# Nanobody variants against dephospho-CoA kinase

The target was dephospho-CoA kinase from Actinomycetes: MLRMGLTGGIGSGKSTVAGLLAARGAWIVDADRIAREVVEPGTPGLAAVVEAFGPGVLTAEGTLDRPALAAIVFADPAARATLDGIVHPLVRARAAEVVAAAPPDAVVVQDVPLLVETGQAASYDLVLVVETDPETRVRRLVQRGLTEDDARARIAAQATDEQRRAVADVVLDNSGTAAELEAQVERFWAERVAPALR

The starting nanobody, numbered sequentially along its chain, was: ELQLVESGGGLVQAGGSLTVSCAASGFTLSTSLLGWSRQAPGKERELVAAISGPGHINYADTVKGRFTISRDNAKNTLYLQMNSLKPEDTAMYYCAKAFSLIFLLTYYWGQGTQVTVSG

In silico complex, binder last:
Amino acid sequence: MLRMGLTGGIGSGKSTVAGLLAARGAWIVDADRIAREVVEPGTPGLAAVVEAFGPGVLTAEGTLDRPALAAIVFADPAARATLDGIVHPLVRARAAEVVAAAPPDAVVVQDVPLLVETGQAASYDLVLVVETDPETRVRRLVQRGLTEDDARARIAAQATDEQRRAVADVVLDNSGTAAELEAQVERFWAERVAPALR
Amino acid sequence: ELQLVESGGGLVQAGGSLTVSCAASGFTLSTSLLGWSRQAPGKERELVAAISGPGHINYADTVKGRFTISRDNAKNTLYLQMNSLKPEDTAMYYCAKAFSLIFLLTYYWGQGTQVTVSG
């Protein structure tokens, strides 16, 4: 089994690369989806969060009120540690179950938006970084409904391209055409992924 | 350009009141998680108060009942009204905007405004 970490800055087009890898047979593990899943209604995760923070973290529908919880843990290291101590083990356990359901010779790609910021690079056999020039990232975020200033602030709050490159085994450039990106993914697969499967 | 500029700090007698404000630009205040933290010399930065986009409010236990967080979306300004001030409230007070990605928060901090409580 080959385990890859896939990351990139907001607006870089990381999901496009994930789609191209999936088309080549990669198993995509979506860490954001798993994090939502482990605290769905009826899960032990949500029960533990409510026990720790009180019923005020629930909506009227019984789902996790994310804005309410975010206000509680805002700039509070102790509250943050309590939440992480509940959620991180559950996310790890669920991710391991998804990986275990994959074939023994599978290529598993873990989609981790904040891989650098959370120091997770050493957990993977390969770290793949998607880059796009800053102005293209801004344009994509504005097309999604952000103001230009909000888009630039979100980019600035994340790791720099230099910080991502420092942990990257491969960098894919998504500043060009879809065909150019696909050619890079094909070359990456042939050079780094296919040989490692044997 | 995103900016957070704190103002209104100063010297105040114990038992007094002070309002600090944070002028914000470059983002939508009403949909943002915002807050105040403080740092006294030689101490860790600590939460004071937070307000979410929908209006959920959280206070540190040390300031509950004395401090009030509020915002004025029309003026793009976050406020902290501080009443019944104590010498232990002396600190640099920072405004912050949080960026949420699932369960991970990252922060943009202002430069701070000094509050000094004497007596």

All structures and binding outcomes here were predicted by computer, not measured.

## G35Y

The first variant put tyrosine at G35 in the nanobody's CDR1, which grazed target F74. The predicted effect on binding was negative. No reliable pose emerged, possibly because the ring lacked room, and the starting design remained the parent sequence.

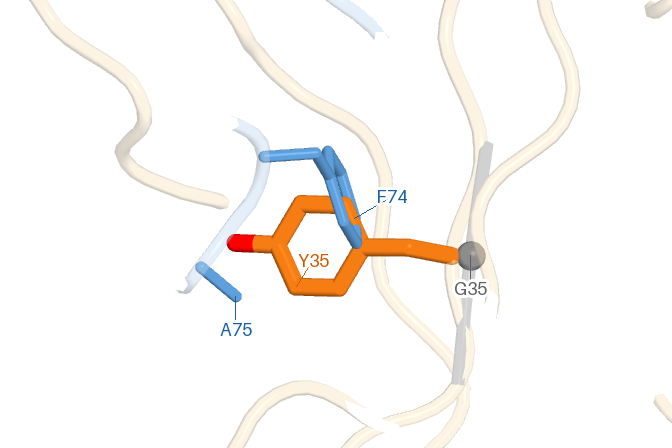
G35Y laid onto the parent's pose, with the old residue gray, the new one orange and target F74 and A75 blue. Throughout, dashed lines are the polar contacts of just the one model drawn; the text goes by what most predictions agree on, which may be fewer bonds.

## A96H

A96, in CDR3, also lightly touched target F74. When histidine was introduced here, predicted binding declined sharply. The variant could not be placed confidently, again suggesting crowding, and alanine stayed.

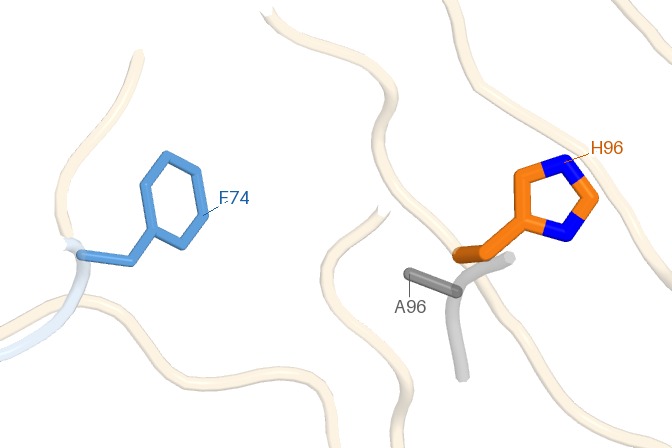
A96H beside target F74.

## G26H/F99D

G26 in CDR1 skimmed target T147, D149 and D150, while F99 in CDR3 rested against target A153 and R154. Modeled together, the substitutions appeared to leave binding about the same, and neither was kept. H26 remained peripheral and D99 had no lasting contact. New packing by the nanobody's A96, Y107 and Y108 may have offset the lost ring.

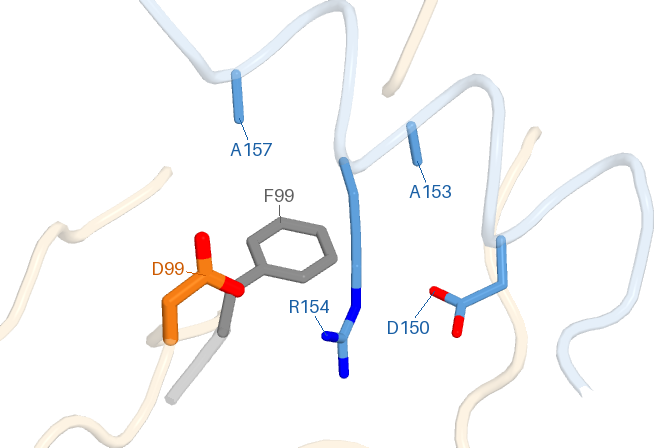
F99D with target D150, A153, R154 and A157.

## L105I

CDR3's L105 brushed target A70, V73, F74 and R80. The computed effect of isoleucine on binding was neutral, so leucine stayed. I105 still grazed target V73 and R80, and was probably similar enough in size and greasiness to stand in.

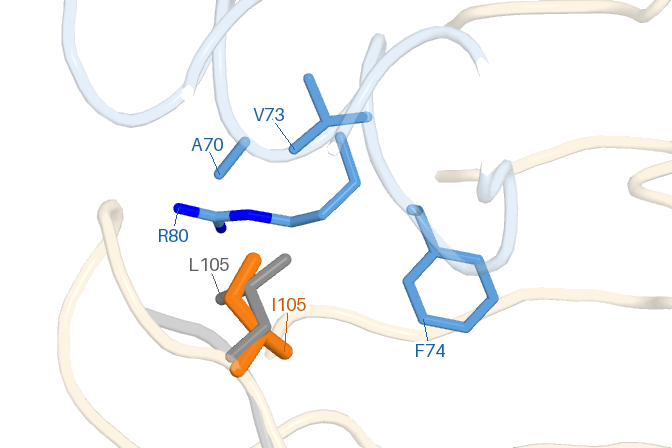
L105I among target A70, V73, F74 and R80.

## I102V

I102 in CDR3 leaned on target D32. With valine in its place, predicted binding improved, and the variant became the parent sequence. V102 met both D32 and R36 of the target, perhaps sitting more comfortably against this charged helix.

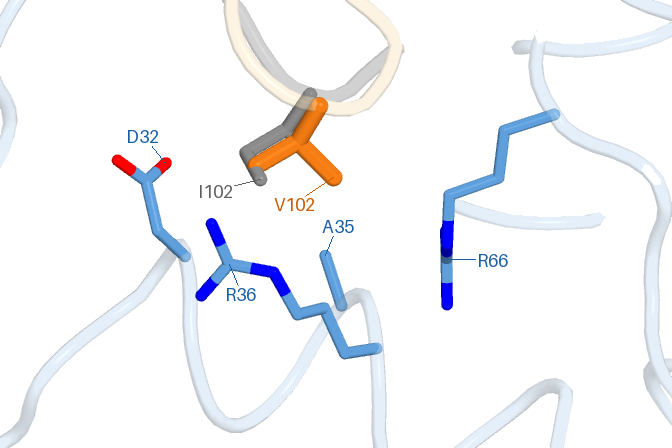
I102V facing target D32, A35, R36 and R66.

## V102A

Next, the valine lying against target D32 and R36 was trimmed to alanine. In the model this appeared to enhance binding, and it was carried forward. A102 only skimmed target D32, A35 and R36, but its neighbor L101 gained contact with target P113, so the benefit may have come from how the loop settled.

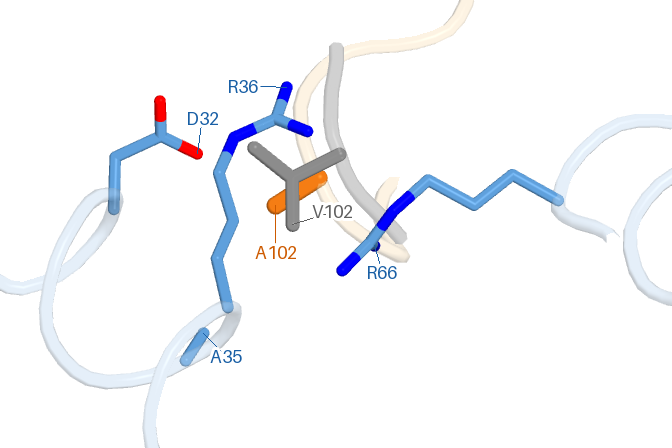
V102A facing target D32, A35, R36 and R66.

## L33W

CDR1's L33 nestled against target A70, A71 and F74. The predicted effect of tryptophan on binding was strongly negative, and leucine was retained. No dependable pose was found, suggesting that the double ring was too large for this spot against the target helix.

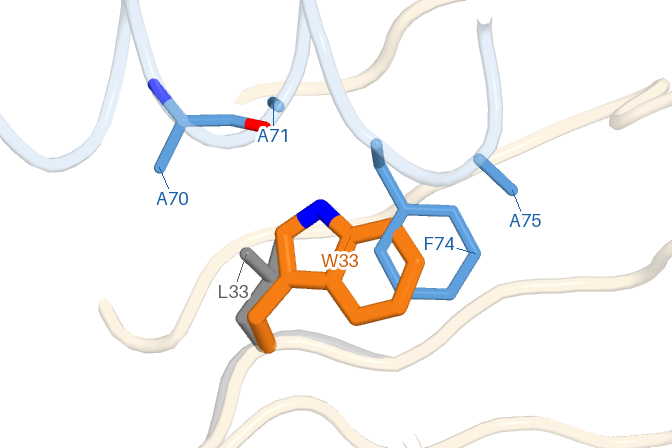
L33W overlaid on the parent's pose, with target A70, A71, F74 and A75.

## G26N/A98W

The nanobody's G26 lightly touched target D149, D150 and A153, and A98 in CDR3 sat against target F74. When both substitutions entered the parent sequence, predicted binding fell steeply, and they were dropped. The pose became uncertain. Tryptophan crowding target F74 was a plausible cause, though neither change was tested alone.

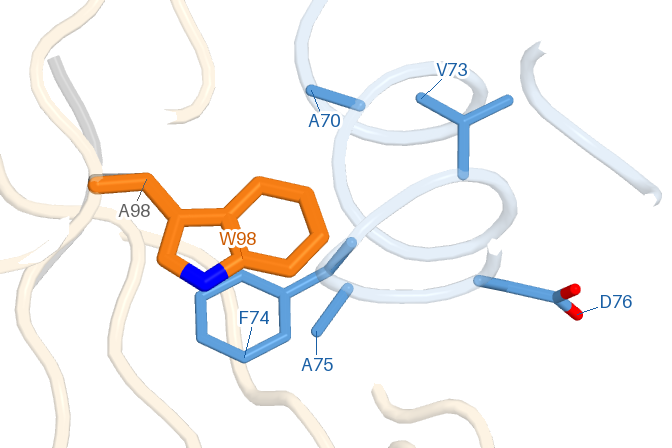
A98W overlaid on the parent's pose, with target A70, V73, F74, A75 and D76.

## F99Y

This substitution added a hydroxyl to the CDR3 ring resting on target A153, R154 and A157. As modeled, it appeared to leave binding essentially unaffected and was not adopted. Y99 hydrogen-bonded to target D150 but no longer packed against A157, possibly an even trade.

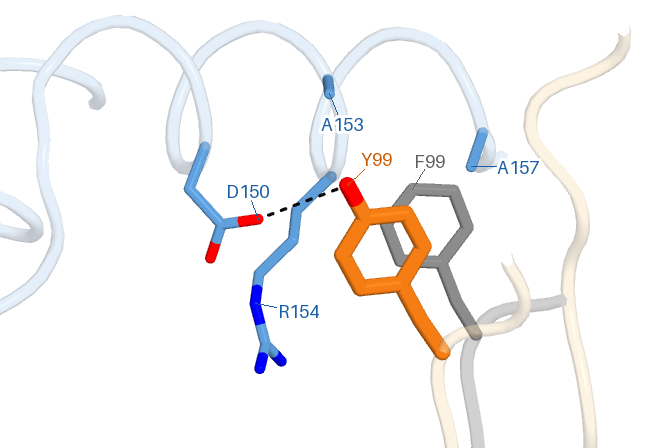
F99Y alongside target D150, A153, R154 and A157.

## L101H

L101 in CDR3 lay against the target's loop residues P113 and L114. The computed effect of histidine on binding was positive, and it joined the parent sequence. H101 kept both contacts and added a hydrogen bond to target D32, while the nanobody's L105 settled onto target V73. A ring that can both pack and hydrogen-bond probably suited this partly greasy, partly acidic site.

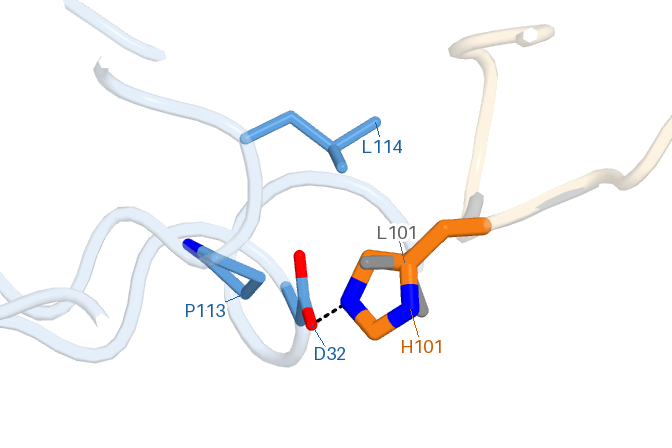
L101H with target D32, P113 and L114.

## L105N

The nanobody's L105 now pressed against target V73. When asparagine replaced it, predicted binding dropped sharply, so leucine stayed. There was no trustworthy pose. Since isoleucine had been tolerated, the position likely needed a nonpolar side chain.

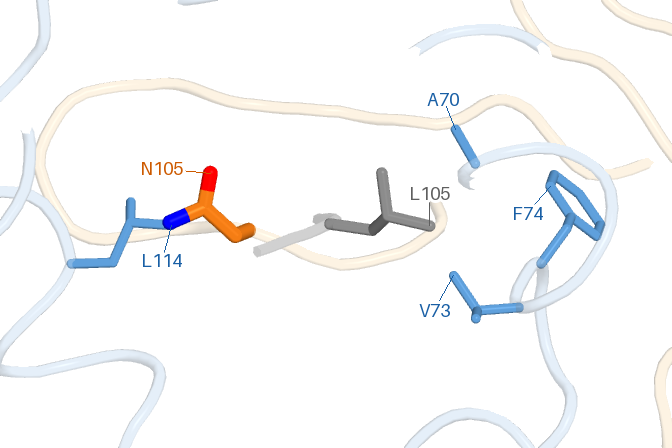
L105N laid onto the parent's pose, near target A70, V73, F74 and L114.

## F103D

CDR3's F103 filled a pocket lined by target A35, V39, L64, L69, L83 and V87. Aspartate was modeled here, appeared to impair binding severely and was discarded. D103 kept the backbone hydrogen bond to target R80 but lost the packing. The pose shifted, and the nanobody's H101 lost its bond to target D32. A short, charged side chain presumably could not satisfy so oily a pocket.

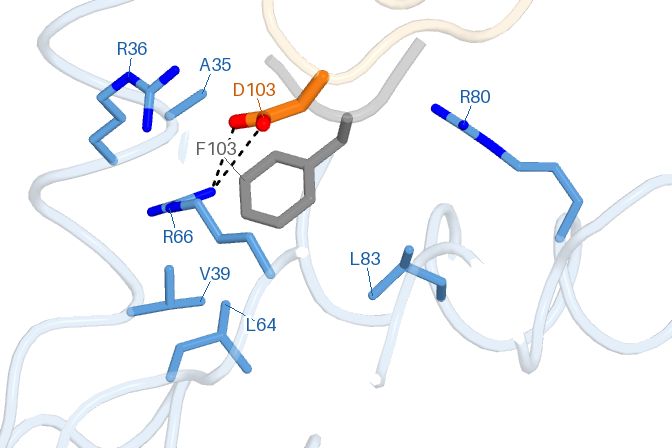
F103D with target A35, R36, V39, L64, R66, R80 and L83.

## S52F

S52 in CDR2 sat against target P67. The predicted effect of phenylalanine on binding was heavily negative, and serine remained. F52 still reached that proline, but the nanobody's L47 lost its hold on target A75 and D76, and its A50 left target A71. The bulky ring may have pried these neighboring surfaces apart.

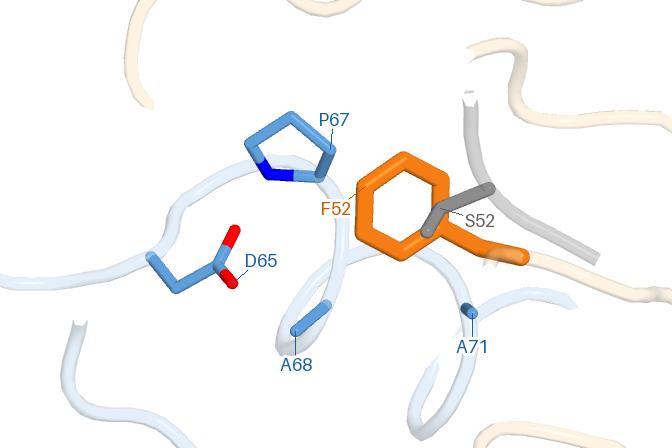
S52F near target D65, P67, A68 and A71.

## F99Y/A102L

In CDR3, F99 lay along target A153, R154 and A157, while A102 just reached target D32, A35 and R66. When both were substituted, predicted binding improved, making this the parent sequence. Y99 kept that packing and hydrogen-bonded to target D150, and L102 lodged against target D32 and R36.

F99Y had been neutral in an earlier parent, which hinted at a role for leucine, but A102L was never tested alone. The result cautioned against reading position 102 as simply favoring smaller residues.

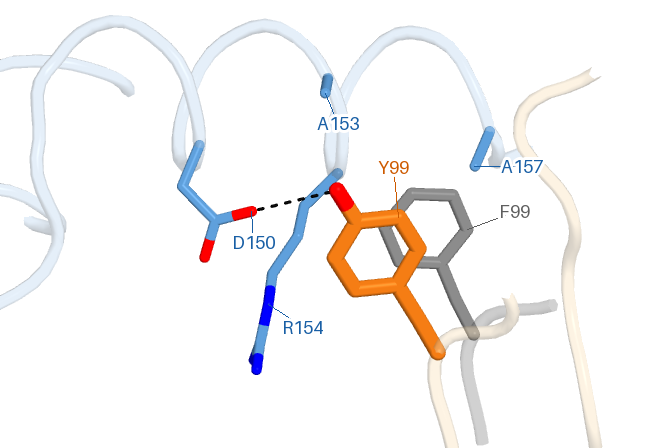
F99Y, from the paired variant, with target D150, A153, R154 and A157.

## Y107N

CDR3's Y107 leaned on target F74 and hydrogen-bonded to the backbone of target A75. Asparagine, once modeled, appeared to weaken binding and was not kept. N107 lost the bond and only grazed target F74, probably because it was too short for either job.

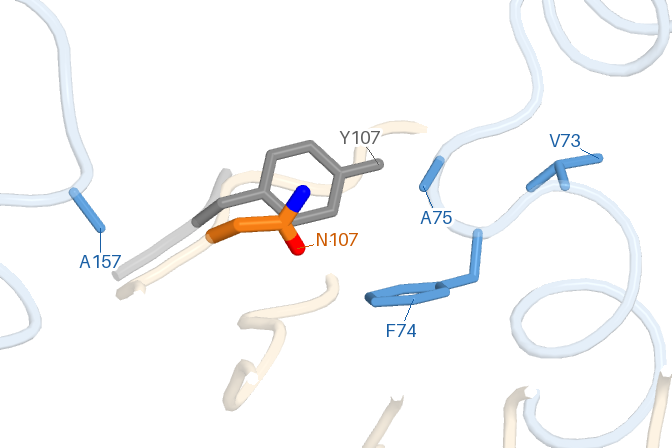
Y107N beside target V73, F74, A75 and A157.

## T106A

T106 in CDR3 contacted target L114 and A157. The computed effect of alanine on binding was strongly negative, so threonine stayed. A106 retained only the A157 contact, and the nanobody's L47, L105 and Y108 also lost interactions. Threonine may therefore have braced the loop as well as touching the target.

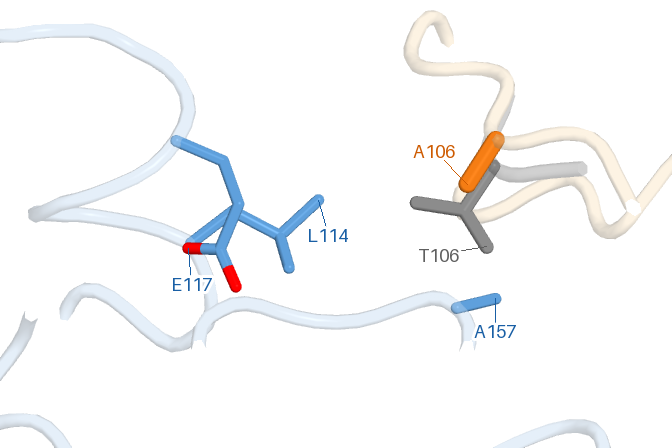
T106A with target L114, E117 and A157.

## What the target wants from a binder

The best design carried F99Y/L101H/I102L relative to the start. It was predicted to bind far better, with moderate confidence in the modeled interface.

Its sequence was: ELQLVESGGGLVQAGGSLTVSCAASGFTLSTSLLGWSRQAPGKERELVAAISGPGHINYADTVKGRFTISRDNAKNTLYLQMNSLKPEDTAMYYCAKAYSHLFLLTYYWGQGTQVTVSG

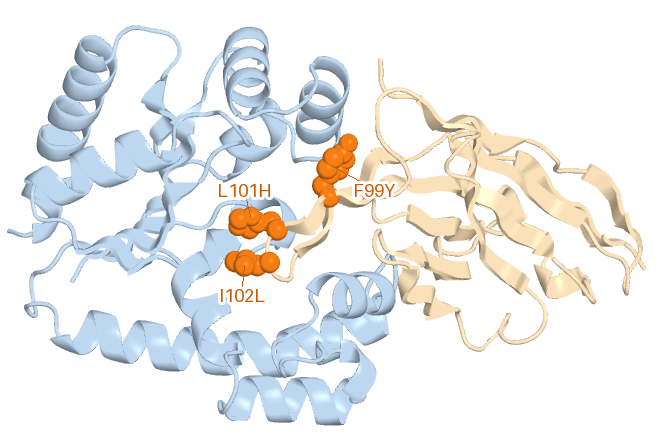
The final complex, with the target pale blue, the nanobody pale orange and the side chains changed by F99Y/L101H/I102L as orange spheres.

The predictions favored a CDR3 anchored by F103 in the target's hydrophobic pocket, supported by a nonpolar residue at 105, threonine at 106 and tyrosine at 107. They also favored histidine at 101, which added a hydrogen bond without giving up packing. Nanobody positions 99 and 102 were more permissive, with tyrosine and leucine the best pairing tried.

Around target P67 to F74, the predictions favored keeping the nanobody's L33 and its small G35, S52, A96 and probably A98. The changes to avoid were bulky rings on that close-fitting face, polar replacements at 103 or 105, and shorter side chains at 106 or 107.